Side-chain replacements in a minibinder directed at a fungal GRAM domain

The surface covered by the binder lay on the GRAM domain of sterol 3-beta-glucosyltransferase from Glomerella lagenarium. It consisted of beta strands and their adjoining loops, and presented a mixture of aromatic, aliphatic and charged side chains. The binder was a helical miniprotein of 71 residues.

Target sequence: RFRAHFALPETEKLQATYFGHILRVLPLYGKIYISDKSFCFRSLLPGTRTKLILPLKDIENVDKEKGFRFGYSGLVVVIRGHEEIFFEFGQAEVRDDCAVTLLQ

Starting binder sequence: NEVFEVLEELADYLEAQAGGDKKAQIYINYYRSVLKEAKEEDEEEEDAIELLKMILDDMKNLLEYLKRKNQ

Structure prediction before any mutation:
Amino acid sequence: RFRAHFALPETEKLQATYFGHILRVLPLYGKIYISDKSFCFRSLLPGTRTKLILPLKDIENVDKEKGFRFGYSGLVVVIRGHEEIFFEFGQAEVRDDCAVTLLQ
Amino acid sequence: NEVFEVLEELADYLEAQAGGDKKAQIYINYYRSVLKEAKEEDEEEEDAIELLKMILDDMKNLLEYLKRKNQ
């Protein structure tokens, strides 16, 4: 199902999944998939069909930060040369584990 | 259906606690909207359950914020 969601090659191996949200004006609830080559996000809301596919090679850095909302844990995914995507997690342990998987 | 009824009741309670706070009301309206979408979603059971958990966690945190503000 991972590959079907993102139309990725069968040679890509799923390593981990995480539930979290992209923080914009309001939280976009979704599921994070990390393979050996890609960082992917899929919205779980039917009205929003946001899918994000980032080759791991394009990720310059991941930064742990406090969440925008009090009590949340943030993870900033920095894309080489221009963009940042702010993810927010309700549990610091999930954010930390996601960051570790990305840095492997 | 019983889980959605409980979450809708929580949204009603949050609205009562908000006391006209515009920012809180925006979140409450959003939570009602996403609950309606989640009810219509045909995702795998695991993904659907986790979505509801994320929404509940957000509503709980909003409730804690409102409690501190109302002190």

All structures and changes in binding described here were computed predictions, not experimental observations.

At the start, the binder's second helix lay along target L26, P27, Y29, L45 and P46. Its third helix ran from the basic target residues K31 and R42, across F19 and Y29, to R69 and Y72. Each design was made from, and compared with, the best one so far, called the template. The starting binder was the first template.

1. The replacement K23E left predicted binding about the same. Position 23, in the binder's second helix, made no steady target contact as either lysine or glutamate, so the reversed charge apparently had no partner to act on. Elsewhere, binder E46 gained contact with target F19, while binder L51 lost contact with target L45. The template was kept.

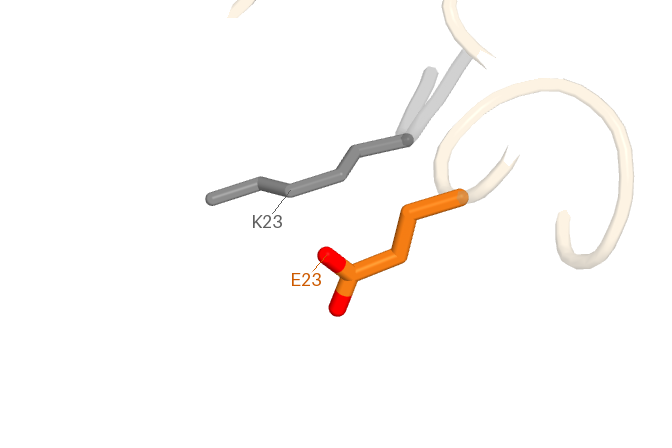
Binder replacement K23E, with the old side chain in gray and the new in orange; target residues, blue in these close-ups, were too distant to be drawn here. In every panel, a dashed line is a polar contact in that particular model; some don't hold up in repeat predictions, and the text doesn't count them.

2. With V6I/Y30H/N61K, the design was predicted to bind about as well as the template, which stayed in place. In the second helix, histidine 30 preserved the tyrosine's contacts with target L26 and P27, including the hydrogen bond to the P27 backbone, but the smaller ring lost Y29. In the third helix, lysine 61 gave up the asparagine's hydrogen bond to target Y72 and lay against both G71 and Y72. Binder position 6, in the first helix, remained outside the interface.

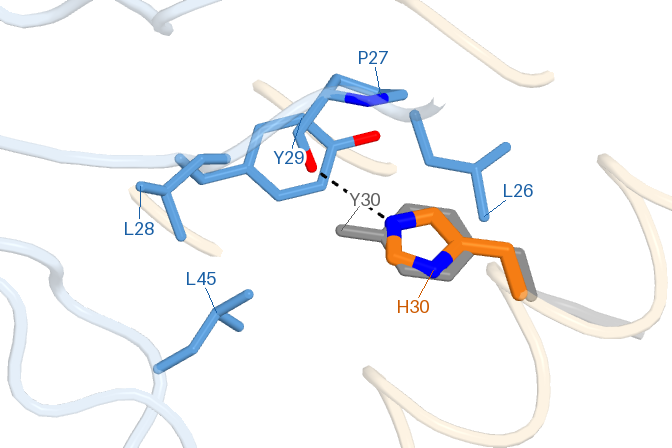
Binder replacement Y30H beside target L26, P27, Y29 and L45.

3. Y27F/E44W/M54F/D58E gave a poorer predicted binder and was discarded. In the template, binder Y27 had touched target L26, loop residue E44 had paired with target R1, and M54 had covered target F19, G20 and Y29. Binder D58 had formed hydrogen bonds to target Y29 and Y72 and a salt bridge to R69. Larger side chains at 54 and 58 may have crowded this patch, but the design could not be placed reliably, and no single cause could be identified.

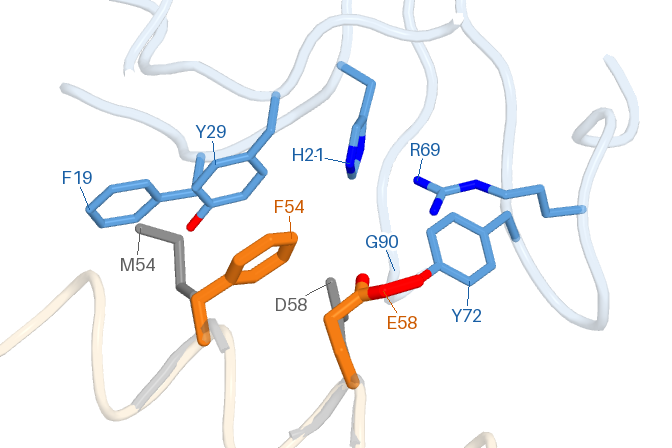
M54F and D58E near target F19, Y29, R69 and Y72, with the old binder laid onto the new pose.

4. The combination E44N/D47M/D58W/N61S was predicted to bind worse and was not retained. It removed the acidic groups that had paired binder E44 with target R1, D47 with target K31 and R42, and D58 with target R69. It also shortened binder residue 61, a hydrogen-bond partner of target Y72. Lost charge complementarity was a plausible explanation, although the modelled complex was too uncertain to reveal new contacts.

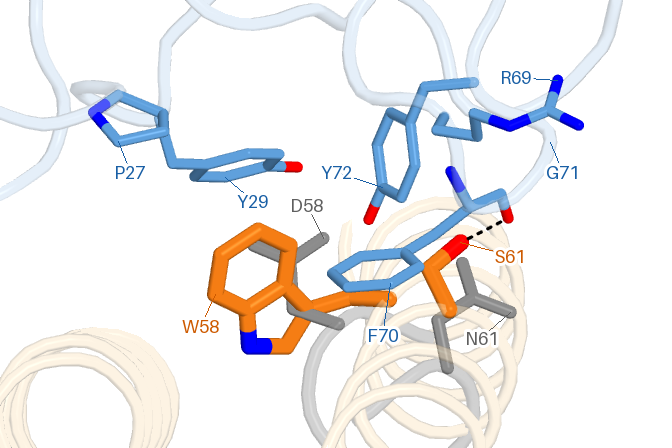
Binder replacements D58W and N61S with target Y29, R69, F70 and Y72.

5. Made alone, D58I yielded a poorer predicted binder with no well-defined position on the target, and the template stood. Isoleucine could reproduce neither the aspartate's hydrogen bonds to target Y29 and Y72 nor its salt bridge to R69. The result suggested that this site did not readily accept hydrophobic bulk in place of those bonds.

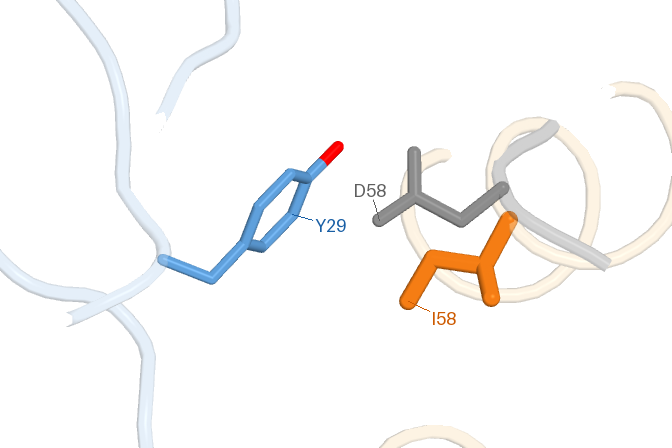
D58I near target Y29, with the old binder superimposed on the new pose.

6. The design carrying Y30H/E50G/D58G/N61K was predicted to bind far better and became the template. The glycines in the third helix only grazed target F19 and Y72, and the polar bonds of binder D58 were gone. Binder K61 now lay along target F70, G71, Y72 and G90 and hydrogen-bonded to the G90 backbone. Binder H30 kept the bond to the target P27 backbone, while binder I26 gained target L26 and binder Y27 gained target P27 and F70. Because Y30H and N61K had appeared without benefit in design 2, one or both glycines probably mattered, perhaps by making room for the helices to settle against the target loops. Neither was tested alone.

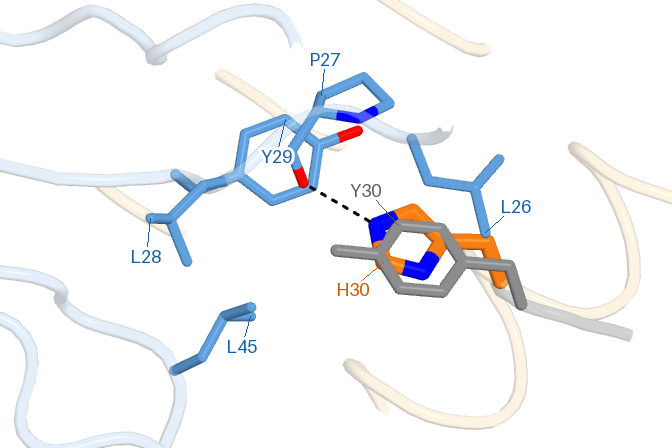
Y30H in the binder, shown with target L26, P27, L28, Y29 and L45.

7. K22E/K23E/A48L made no appreciable difference to predicted binding and was not carried forward. Whereas binder K23 had only brushed target R69, the glutamate formed a salt bridge with it. Binder positions 22 and 48 had no lasting target contact before or after. The new ion pair may have been too exposed to water to contribute much.

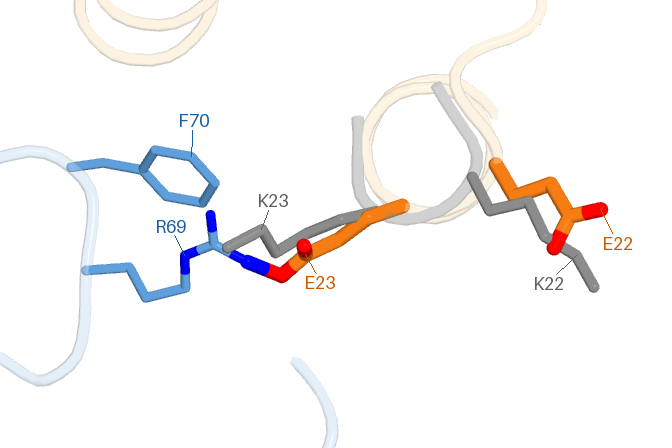
Binder replacements K23E and K22E with target R69 and F70.

8. After the single replacement K39R, the design was predicted to bind worse and was set aside. Neither side chain at this second-helix position engaged the target. Contacts between binder I26 and target L26, and between binder V34 and target Y29, disappeared, but how so conservative a change produced these losses was unclear.

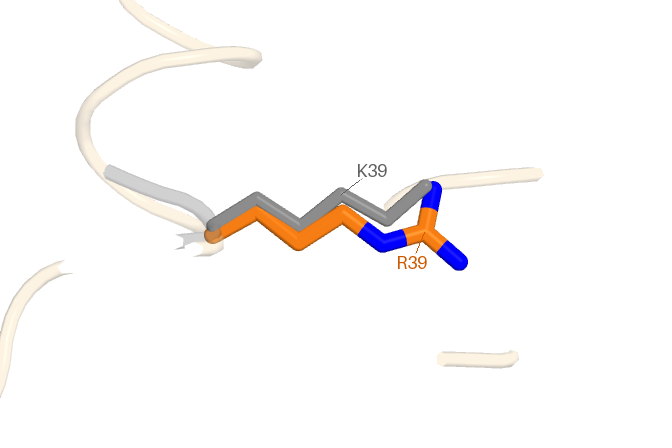
Binder replacement K39R, with no target residue near enough to be drawn.

9. E9A/A48L/K61N produced a poorer predicted binder, leaving the template unchanged. Asparagine 61 still touched target F70 and G71 and bonded to the F70 backbone, but it lost the lysine's contacts with target Y72 and G90. The salt bridge from binder E43 to target R42 also lapsed. As binder positions 9 and 48 lay outside the interface, the shorter reach of residue 61 was the likeliest cause.

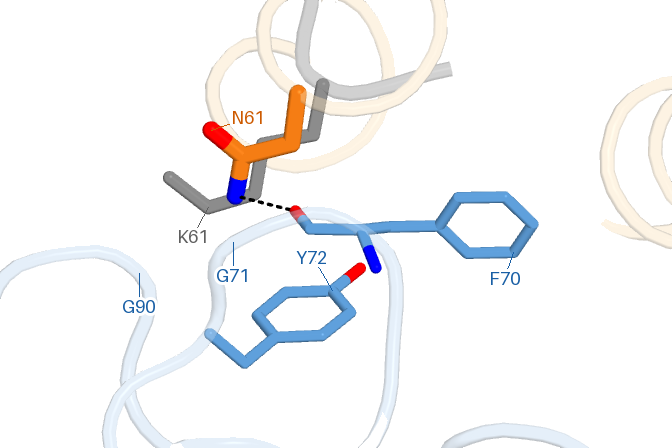
Binder replacement K61N beside target F70, G71, Y72 and G90.

10. K23E, applied alone to this template, was predicted to bind neither better nor worse and was not adopted. The glutamate again turned a glancing contact with target R69 into a salt bridge, while binder V34 lost target Y29 and binder K61 lost target G71. Matching the arginine's charge thus seemed to offer little net benefit.

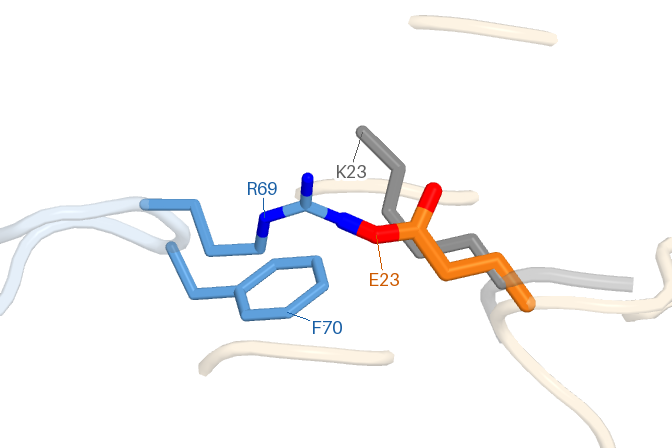
K23E in the binder, shown with target R69 and F70.

11. Together, H30V/E43Q/E44W gave a better predicted binder, which became the template. Valine 30 gave up the histidine's hydrogen bond to the target P27 backbone and nestled among target L26, P27, Y29 and L45, while binder V34 lost contact with the latter two. In the binder's loop, Q43 lost the salt bridge to target R42, and W44 lost a marginal contact with target R1. A compact aliphatic group suiting a hydrophobic patch was the simplest reading, although the valine's effect was not isolated.

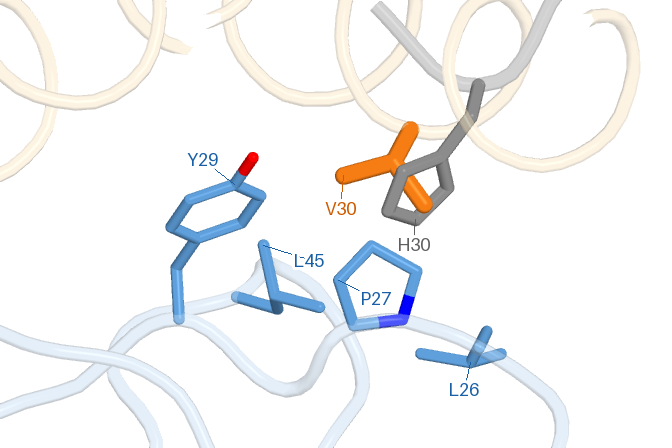
Binder replacement H30V among target L26, P27, Y29 and L45.

12. The Q25L/I26M/V30H/M54Q design was predicted to bind far worse and was dropped. Histidine 30 lacked the valine's contacts with target Y29 and L45, and methionine 26 scarcely reached target L26, on which isoleucine had rested. Glutamine 54 stayed on target F19 and Y29 and bonded to the G30 backbone, but lost G20. Binder residue 25 remained out of contact. Reduced hydrophobic packing at several sites probably outweighed the added hydrogen bond.

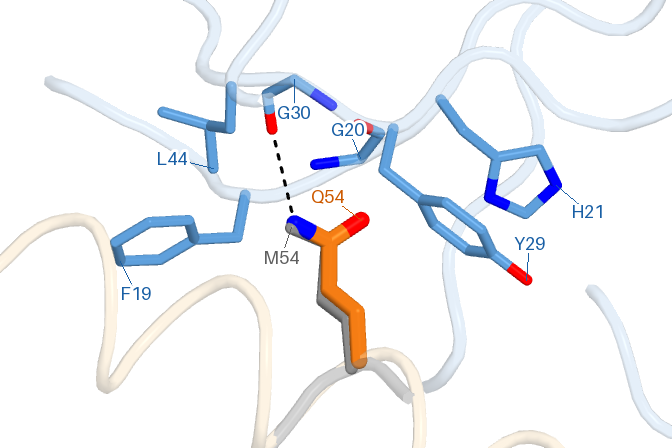
Binder replacement M54Q with target F19, G20, Y29 and G30.

13. On the valine-containing template, K23E left predicted binding essentially unchanged. The lysine already lay against target R69, and the glutamate added a salt bridge there. Hydrogen bonds also formed from binder Y27 to target R69 and from binder Y31 to target Y72. These polar contacts may have done little more than replace bonds to water, and the template was kept.

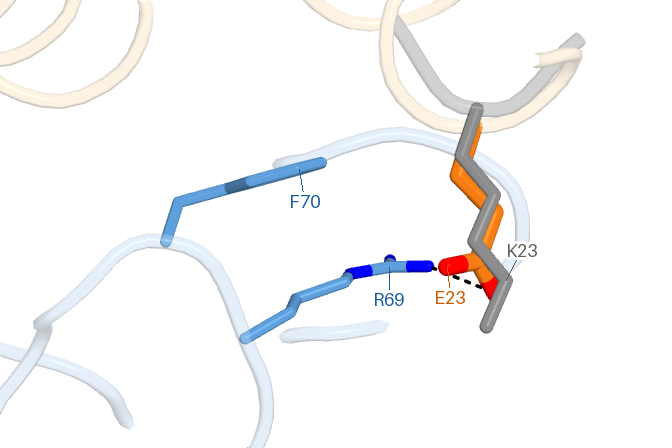
Target R69 and F70 alongside binder replacement K23E.

14. K61M on its own made a far poorer predicted binder and was rejected. The lysine had lain against target G71, Y72 and G90 and donated a hydrogen bond to the G90 backbone; with methionine, no dependable binding arrangement emerged. Since methionine is of similar length but lacks the charged amino group, a polar tip appeared important at this position.

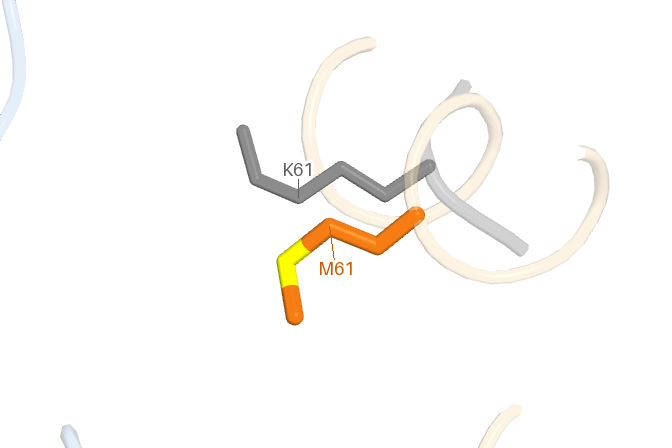
K61M with the old binder laid onto the new pose and no target residue close enough to be drawn.

15. With K23W, the design was predicted to bind better, and it became the template. Whereas the lysine had contacted only target R69, the tryptophan reached target L23, V25, F68, R69 and F70. Binder Y27 also gained a hydrogen bond to target H21. The gain belonged to this one replacement, and probably arose because the broad indole ring covered nonpolar surface on two target loops, which neither lysine nor glutamate had done.

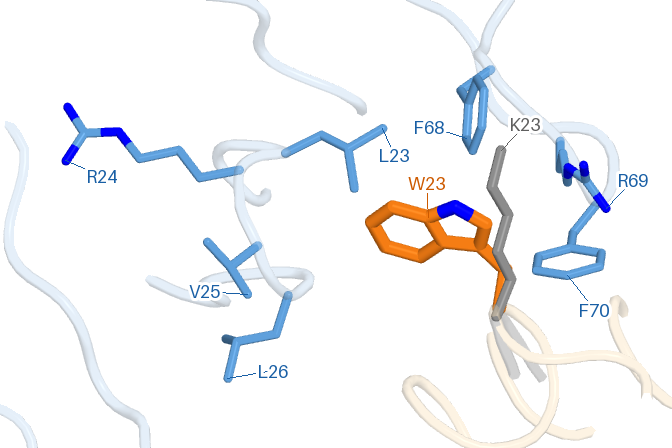
Binder replacement K23W among target L23, V25, F68, R69 and F70.

16. A24Y/M54V/Y65L was predicted to bind far worse and was not retained. In the template, binder M54 had covered target F19, G20 and Y29, and binder Y65 had rested on target F70, which binder A24 only grazed. Valine may have been too short, leucine a poor substitute for an aromatic ring, or the new tyrosine too bulky. The design's placement was too uncertain to distinguish these possibilities.

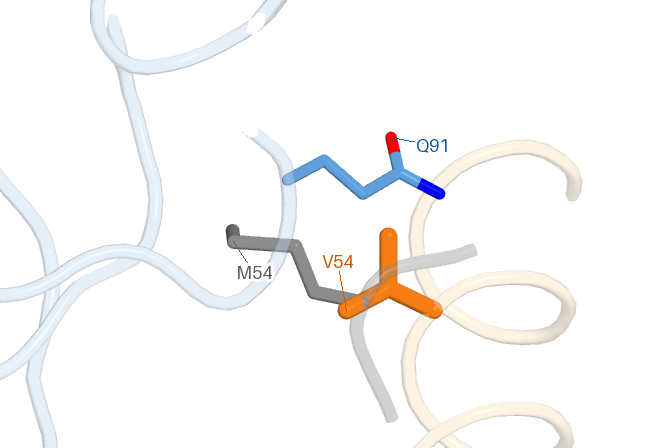
M54V near target Q91, with the old binder superimposed on the new pose.

17. The replacements L10F/W23D/M54Q/K61N resulted in a far poorer predicted binder, and the template stood. Aspartate 23 formed a salt bridge with target R69 and touched F70, but lost L23, V25 and F68; binder D21 meanwhile lost its own bridge to that arginine. Glutamine 54 kept the methionine's neighbours and bonded to the target G20 backbone, and asparagine 61 kept the bond to target G90 but lost Y72. Binder residue 10 made no steady contact. Loss of the tryptophan's packing probably contributed, though its share could not be separated.

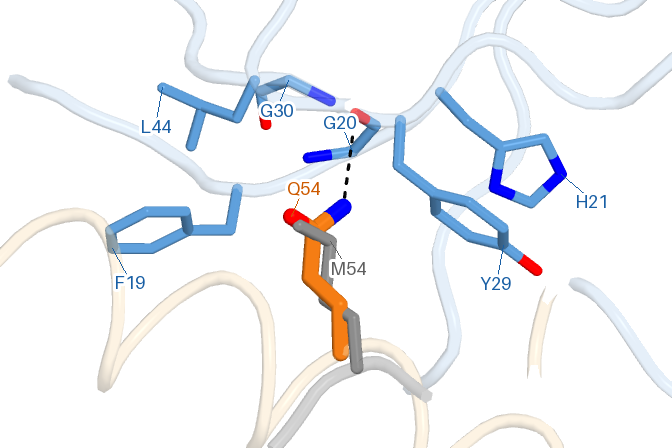
M54Q in the binder, shown with target F19, G20, H21 and Y29.

18. Carrying V3A/W23D/G58Q, the design was predicted to bind far worse and was discarded. Of the tryptophan's partners, aspartate 23 retained only target R69. Glutamine 58 filled the space left by glycine, forming hydrogen bonds to target Y29 and the F89 backbone and lying against Y72, while binder residue 3 stayed outside the interface. The new contacts at 58 either failed to offset the loss at 23 or carried a cost of their own.

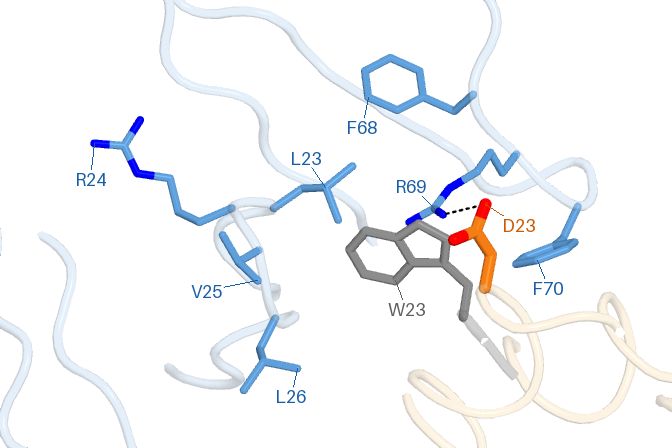
Binder replacement W23D with target L23, V25, F68, R69 and F70.

19. L51S alone gave a far poorer predicted binder and was not adopted. This third-helix leucine had rested on target L44, whereas the serine touched and hydrogen-bonded to target Y29. Some distance away, binder W23 lost target L23 and V25 and met L26 instead. The leucine's bulk may therefore have helped to set the position of the whole binder, a role that a small polar residue could not fill.

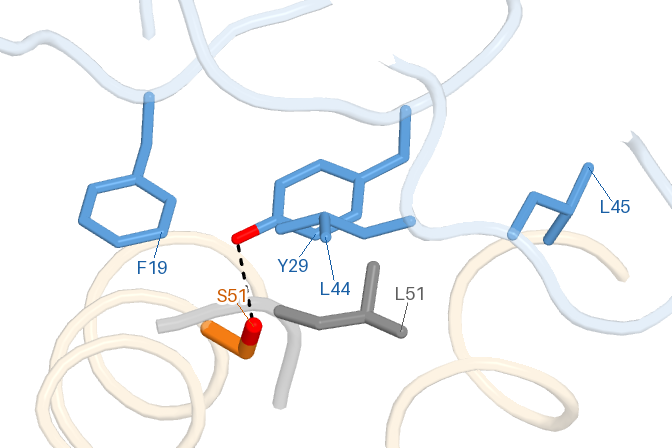
Binder replacement L51S near target F19, Y29, L44 and L45.

The best design overall was design 15, which was predicted to bind far better than the starting binder and had a confidently modelled interface. It differed from the start by K23W/Y30V/E43Q/E44W/E50G/D58G/N61K.

Final binder sequence: NEVFEVLEELADYLEAQAGGDKWAQIYINVYRSVLKEAKEEDQWEEDAIGLLKMILDGMKKLLEYLKRKNQ

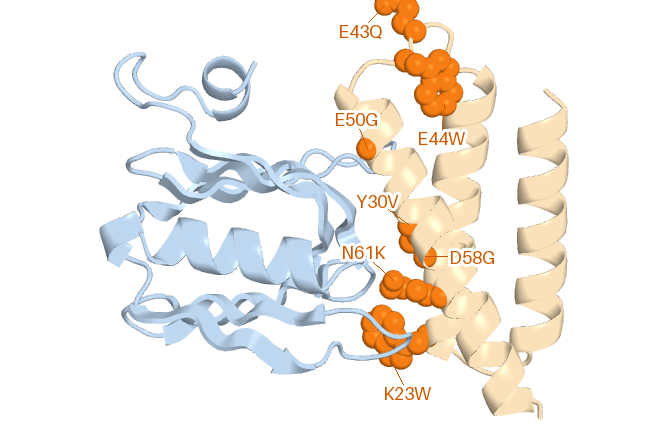
The final complex, with the target in pale blue, the binder in pale orange and the side chains that differ from the start as orange spheres.

Taken together, the predictions favored a binder with well-fitted hydrophobic side chains and a few specific polar groups. Single replacements gave the clearest support to a large aromatic residue at binder position 23, spanning the target loops around L23 and F70; to a bulky aliphatic residue at 51, against target L44; and to lysine at 61, reaching the backbone of target G90. Combined replacements pointed less directly to valine at 30, between target L26 and L45, to methionine at 54, over target F19, G20 and Y29, and to glycine at one or both of positions 50 and 58.

Around these positions, the modelled interface placed binder Y27, Y31, L62 and Y65 on the aromatic surface formed by target Y29, F70 and Y72. Acidic binder residues met the target's basic ones, with D21 pairing with target R69, E46 with target K31, and D47 with target K31 and R42, although none of these was tested singly.

The predictions disfavored serine at binder position 51, loss of the lysine's amino group at 61, isoleucine at 58 and, for unclear reasons, arginine at 39. Designs that introduced other large residues at 58, replaced M54 or put aspartate in place of W23 were also poorer predicted binders. An added salt bridge or hydrogen bond was no reliable route to better predicted binding, particularly when hydrophobic packing was given up in the same design.